# Substitutions in a minibinder against a FeoA-like protein

The target is a bacterial ferrous iron transporter FeoA-like domain-containing protein.

Target sequence: MSNKVLSSLNVGQLAVISQINASNQKKIKLLGLGINTGASISILRNRSGDMVIAMGNARISLGKTLATLIEVKEL

Starting binder sequence: SEFDKSMDKLEKIAENILKTKKPKKEELVEAIKEIAKEVAKEIKKEKIKFDEEDLQDAAFILTNRIFDYLGIDDMDLLEKKTEEMLDELEKRLQ

Here is the predicted structure of the unmutated complex.
């Protein structure tokens, strides 16, 4: 089972964040948004890697430069 | 979704403005105001119903489009300018 990049997922897919390949500064920003390893997500919108994702009841917009740094395991 | 269909229309407005005006980095605030103005007009004209979350997402998406156009890769600035875009949209939609 290989990890996928978050930005490659399609609308409606469910996944768990497995790794964040970003600088500490970017990891801190992602954590502030609620994005960390182990978080369950689904994809609400994807336009060329610019995404909106759902995490529980929260909706989070994420640009492609961050979305390409996040690995997920597709469920 | 209704948000996605509406947002696609609004993104095309922003893309057209960027393509036509070709703003420079020092014109970032001007680009935000112009895009917010034309997007707010479209929201009113089409009677698009954005709740608070929709408008926050729209502000990010539009500002991110400007940043992609200008080649700016600065997360702190993107966050700050997204707040400015949201303020401009809210002001015009009152």

All structures and binding changes here are computed predictions, not laboratory measurements.

1. For the variant Phe3→Arg, Asp76→Glu, predicted affinity is far lower than for the parent sequence, meaning the best design so far, here the starting binder. In the parent, Phe3 on helix 1 only grazes target Arg45 and Arg59, while Asp76 on helix 4 forms a salt bridge with target Lys29. The variant has no reliable pose. An arginine beside two target arginines may be repelled, but the longer acid at position 76 could also matter.

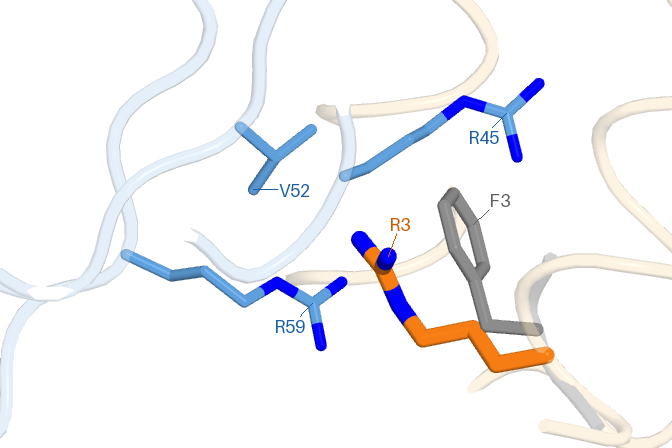
Phe3→Arg on the parent's pose near target Arg45, Val52 and Arg59, with the old side chain gray, the new one orange and target residues blue. Each close-up shows one of several predicted models, with close polar atoms joined by dashes; the text follows the consensus of the predictions, so the two can differ.

2. The Asp4→Trp, Glu11→Gly variant shows greatly reduced predicted binding. Both original acids lie on binder helix 1 and form salt bridges with target Arg45. Neither replacement is charged, and glycine tends to destabilize a helix, which may explain why the variant cannot be placed with confidence.

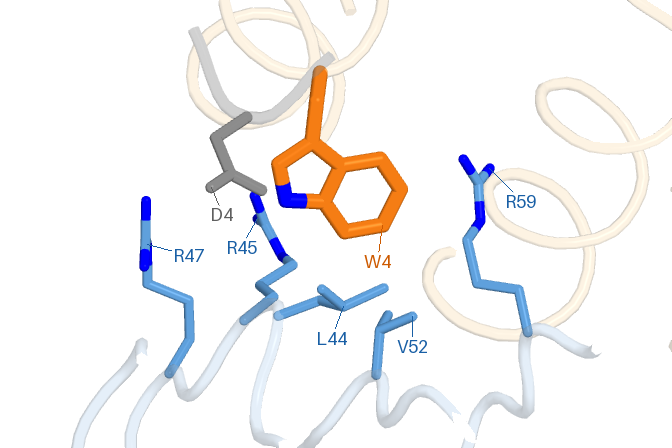
Asp4→Trp on the parent's pose, near target Arg45, Arg47 and Arg59.

3. The binder bearing Asp8→Asn and Glu53→Arg is predicted to stick to the target less well than the parent sequence. On helix 1, Asn8 still reaches target Arg45 and Arg47, but hydrogen bonds replace the salt bridges. On helix 3, Arg53 keeps the contacts with target Arg59 and adds a hydrogen bond to the backbone of target Asn57, yet it brings two positive charges together. Poorer charge matching probably outweighs the added contacts.

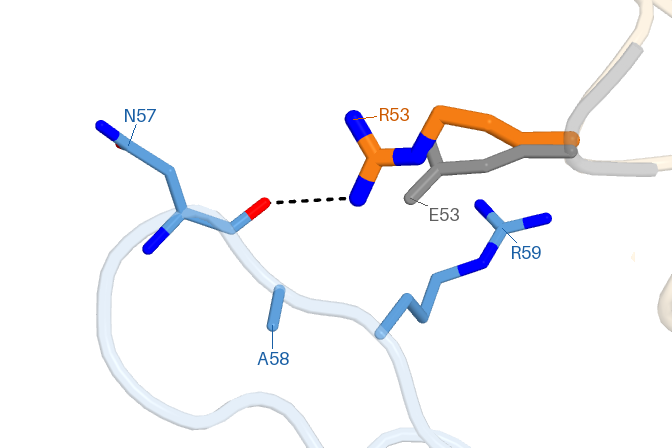
Glu53→Arg beside target Asn57, Ala58 and Arg59.

4. Grafting Asp57→Lys and Phe60→Tyr onto the parent sequence greatly loosens its predicted grip. On binder helix 3, Asp57 pairs with target Arg59 and hydrogen-bonds to target Ser61, while Phe60 rests against target Ser61, Leu62 and Gly63. No dependable pose emerges for the variant. Lysine reverses a matched charge and tyrosine adds a hydroxyl to a packed ring, so either could be responsible.

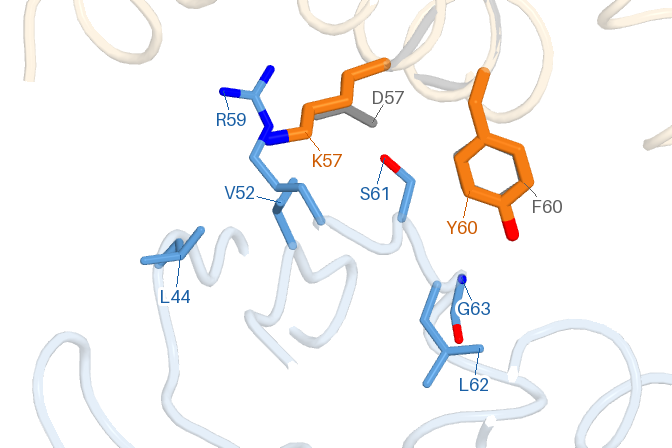
Asp57→Lys and Phe60→Tyr on the parent's pose, near target Arg59, Ser61, Leu62 and Gly63.

5. With Asp4→Glu and Asn64→Arg, computed affinity is lower than the parent's. Originally, binder Asp4 pairs with target Arg45, and Asn64 on helix 3 hydrogen-bonds to target Asp50. The variant docks differently, with Glu4 against target Thr65 and Leu66, and Arg64 touching target Val5 and pairing with target Glu71. An arginine placed near an acid therefore need not pair with it, because the whole binder can move.

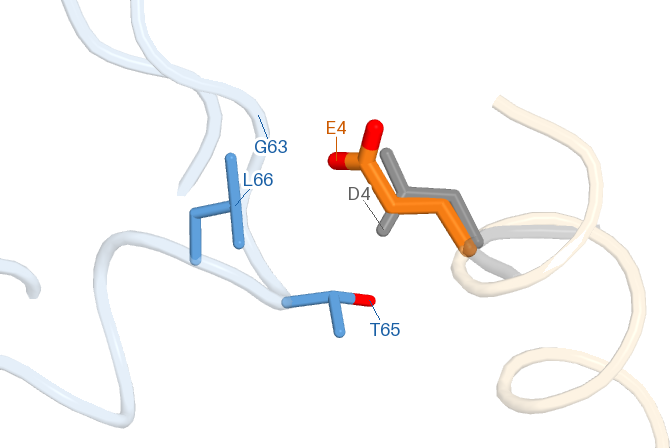
Asp4→Glu near target Gly63, Thr65 and Leu66, with the parent laid onto the new pose.

6. The Met7→Tyr, Asp68→Lys variant shows much weaker modelled binding. In the parent, Met7 on helix 1 lies against target Arg45, and Asp68 on helix 3 pairs with target Lys64 while sitting close to target Asp50. Lysine would relieve one like-charge pairing only to create another, and tyrosine may be too bulky. Both ideas are tentative, since the variant's placement is uncertain.

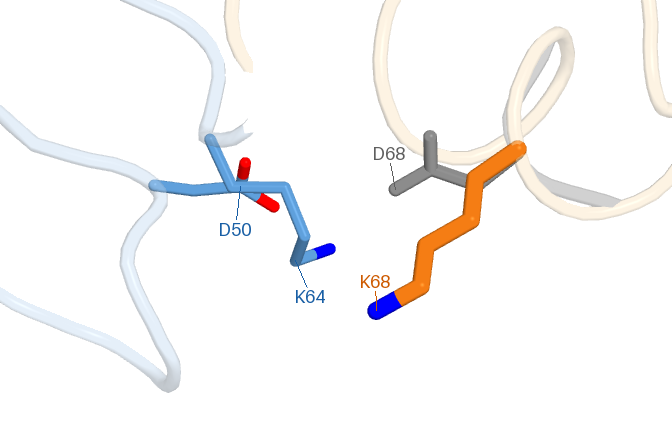
Asp68→Lys on the parent's pose, near target Asp50 and Lys64.

7. The binder bearing Asp8→Leu and Glu11→Asp is expected to stick far less well than the parent sequence. Leucine cannot make the salt bridges from binder Asp8 to target Arg45 and Arg47, and the shorter acid at position 11 may no longer reach Arg45. With no trustworthy pose, the effects of charge and reach remain conjecture.

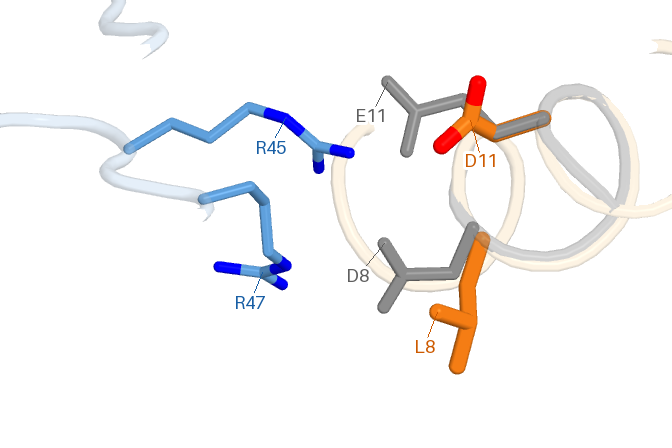
Asp8→Leu and Glu11→Asp on the parent's pose, near target Arg45 and Arg47.

8. Introducing Phe3→Glu and Asp57→Thr sharply loosens the predicted grip. An acid at binder position 3 might seem suited to nearby target Arg45 and Arg59, but threonine at 57 gives up an existing salt bridge with Arg59. The variant finds no convincing pose, suggesting that preserving net charge is not enough.

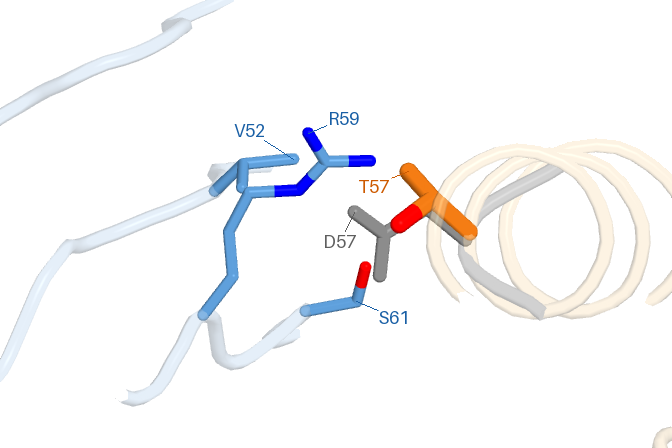
Asp57→Thr on the parent's pose, near target Val52, Arg59 and Ser61.

9. For Phe3→Asp with Phe60→Pro, predicted affinity is far lower. The binder loses both the light contact of Phe3 with the target arginines and the ring that covers target Ser61 to Gly63, and its pose is unresolved. Proline also lacks the backbone amide hydrogen that a helix needs, so it may distort helix 3.

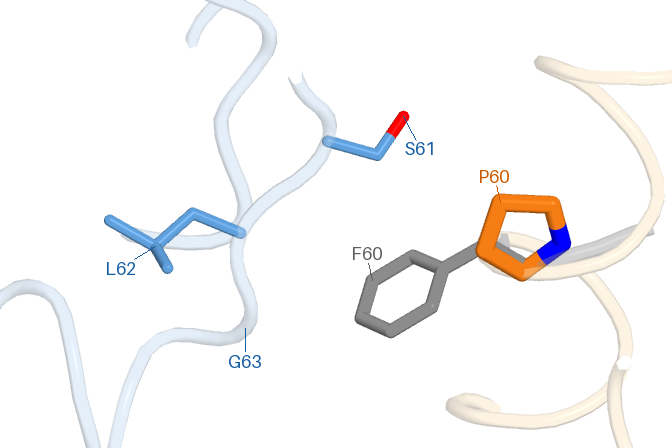
Phe60→Pro on the parent's pose, near target Ser61, Leu62 and Gly63.

10. The Asp4→Trp, Asp57→Tyr variant shows greatly reduced computed binding. Large neutral rings replace the acids that pair with target Arg45 and Arg59, and no reliable pose results. Aromatic rings can stack on arginine, but here they do not appear to make up for the salt bridges. The starting binder remains the parent sequence.

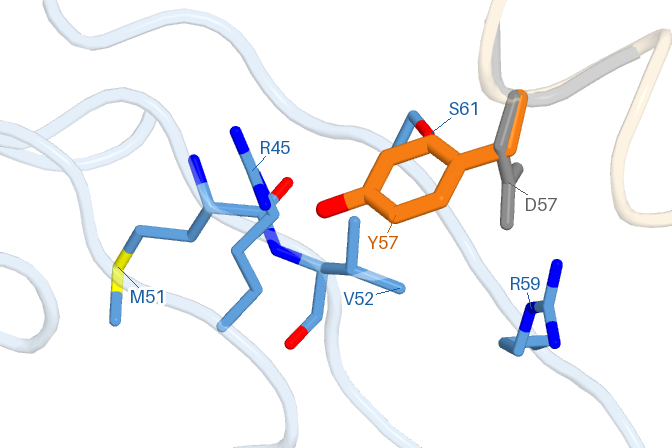
Asp57→Tyr on the parent's pose, near target Arg45, Val52, Arg59 and Ser61.

11. The binder bearing Met75→Phe and Lys80→Glu is predicted to stick far better than the parent sequence. On helix 4, Phe75 meets the same target residues as methionine did, Lys26, Lys29 and Leu66, while position 80 makes no lasting contact before or after. The pose shifts: binder Phe3 settles against target Arg45, Asp4 leaves that arginine, and both Asp4 and Glu11 gain salt bridges with target Arg47. A rigid ring plausibly fits the leucine and the lysines' hydrocarbon stems better, although Glu80 might help through long-range attraction to this basic surface. The step does not separate the two, and both are carried forward.

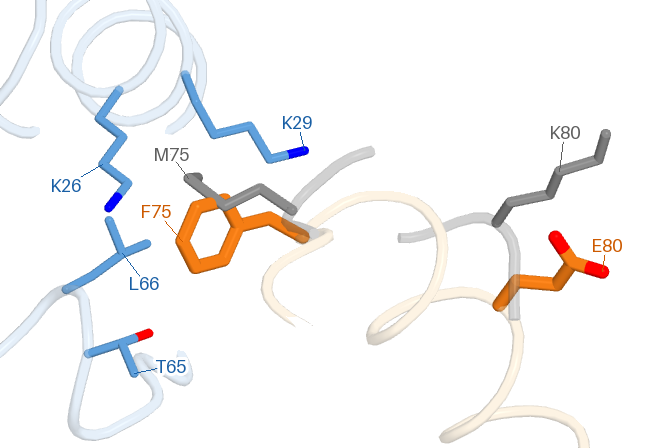
Met75→Phe and Lys80→Glu, with target Lys26, Lys29, Thr65 and Leu66.

12. Grafting Phe3→Asn and Phe75→Val onto the new parent greatly weakens its modelled hold. Binder Asn3 loses the packing against target Arg45 and only brushes Arg47. Binder Val75 keeps target Leu66 and picks up Leu33, but loses Lys26 and Lys29. These smaller side chains seem unable to cover the surfaces that the rings did.

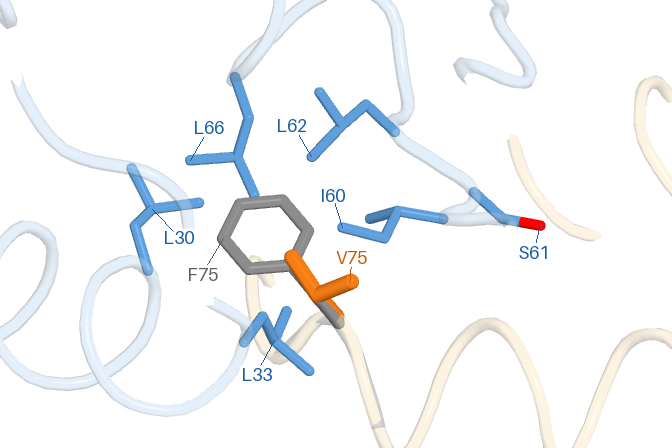
Phe75→Val near target Leu30, Leu33, Leu62 and Leu66, with the parent laid onto the new pose.

13. With Phe3→Leu and Phe75→Leu, expected affinity is far below the parent's. The rings that lie against target Arg45 and the Lys26, Lys29 and Leu66 patch give way to branched chains, and the binder is no longer placed reliably. Hydrophobicity alone is apparently insufficient at one or both positions.

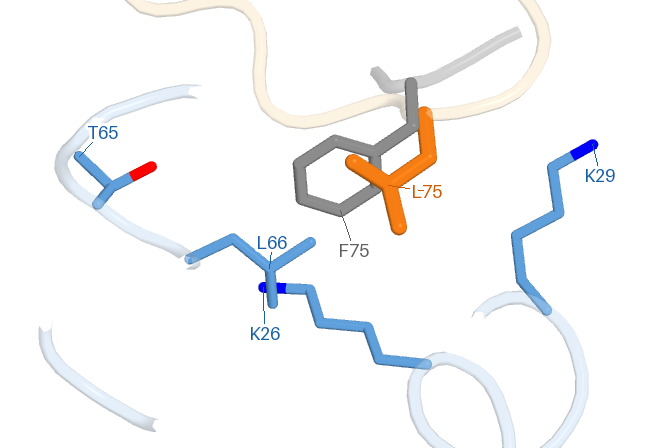
Phe75→Leu, with target Lys26, Lys29, Thr65 and Leu66.

14. The Glu53→Lys, Asp57→His variant shows much reduced predicted binding. In the current parent, both helix 3 acids form salt bridges with target Arg59, and Asp57 also pairs with target Arg45. Lysine would repel these arginines, and a mostly neutral histidine cannot replace the lost charge, a likely reason that no clear pose appears.

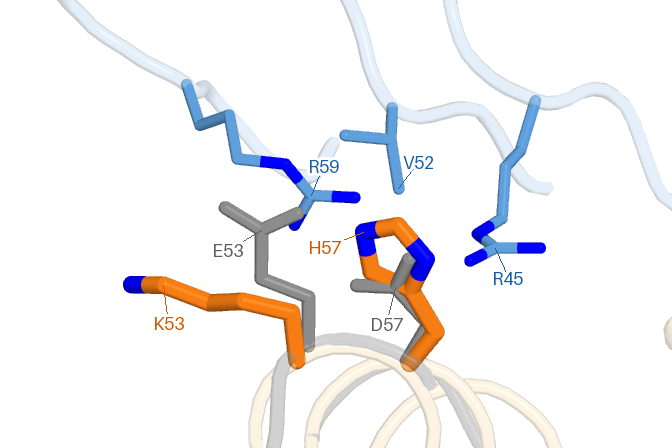
Glu53→Lys and Asp57→His on the parent's pose, near target Arg45, Val52 and Arg59.

15. The binder bearing Gln56→Lys and Arg65→Ala is computed to stick far less well. On helix 3, position 56 has no persistent target contact in either form. Arg65 pairs with target Asp50, despite lying near target Lys64, and alanine removes that link. The pose shifts: binder Asp4 regains its salt bridge with target Arg45, but binder Glu11 and Asp54 lose theirs with target Arg47 and Arg45, respectively. Arg65 may help hold the alignment, though the added charge at 56 could also contribute.

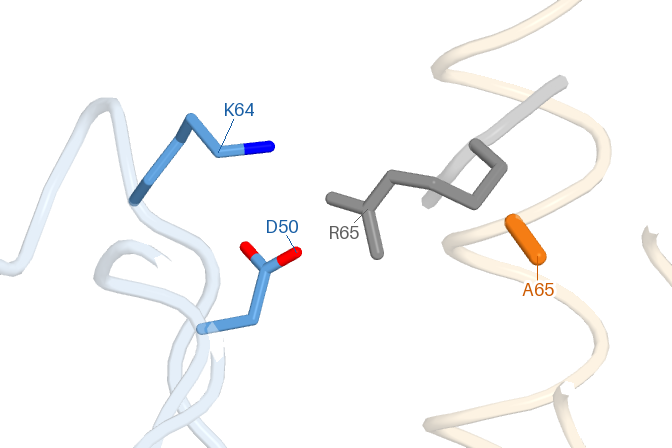
Arg65→Ala beside target Asp50 and Lys64.

16. Adding Met7→Glu and Phe75→Met to the parent sequence greatly loosens its predicted grip. Binder Met7 only skims target Arg47, whereas Phe75 lies against target Lys26, Lys29 and Leu66. The result fits a preference for the ring at 75. However, the starting binder has a defined pose with Met75 and this variant has none, so Glu7 may carry its own cost.

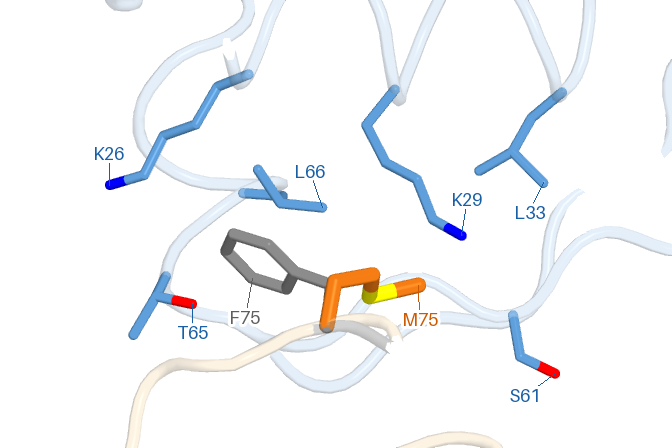
Phe75→Met on the parent's pose, near target Lys26, Lys29, Leu33 and Leu66.

17. For the variant Glu15→Lys, Lys21→Leu, predicted affinity is far higher than the parent's. Neither helix 1 position makes a lasting target contact before or after. Elsewhere, binder Phe60 gains packing against target Asp50, and Asp73, in a binder loop, now touches and hydrogen-bonds to target Thr65. The contacts do not explain how the substitutions act, though an effect on the binder's own fold is possible. Both are kept.

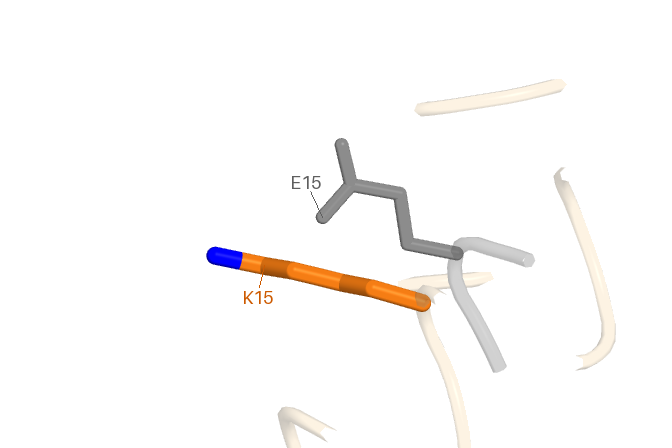
Glu15→Lys, with no target residue close enough to be drawn.

The best design overall comes from step 17. It carries Glu15→Lys, Lys21→Leu, Met75→Phe and Lys80→Glu, and is predicted to bind far better than the starting binder, with a confidently modelled interface.

Final binder sequence: SEFDKSMDKLEKIAKNILKTLKPKKEELVEAIKEIAKEVAKEIKKEKIKFDEEDLQDAAFILTNRIFDYLGIDDFDLLEEKTEEMLDELEKRLQ

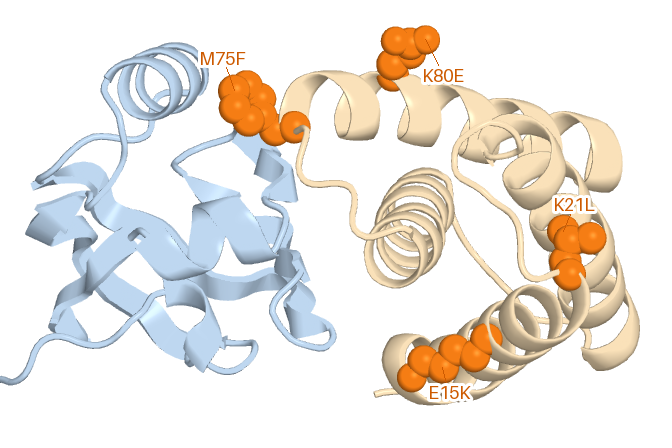
The final complex, with the target pale blue, the binder pale orange and side chains that differ from the start as orange spheres.

Against this target, the predictions favor an acidic binder face matched to the arginines on the target's strands. Binder Asp4, Asp8 and Glu11 pair with target Arg47, binder Asp54 and Asp57 with target Arg45, and binder Glu53 and Asp57 with target Arg59. Acids also meet the lysines on the target's helices, Asp68 pairing with Lys64, and Asp76 and Glu79 with Lys29. Target Asp50 is the exception, and takes a positive partner in binder Arg65.

The predictions also favor three phenylalanines among these charges: binder Phe3 against target Arg45, Phe60 across target Asp50, Ser61 and Leu62, and Phe75 against target Lys26, Lys29 and Leu66. They disfavor neutralizing or reversing the paired acids, shrinking the rings, removing Arg65, and putting proline or glycine into the contacting helices. Positions away from the interface can matter as well. Because every step changes two residues, these preferences are inferences from the whole series, and no substitution's individual effect is established.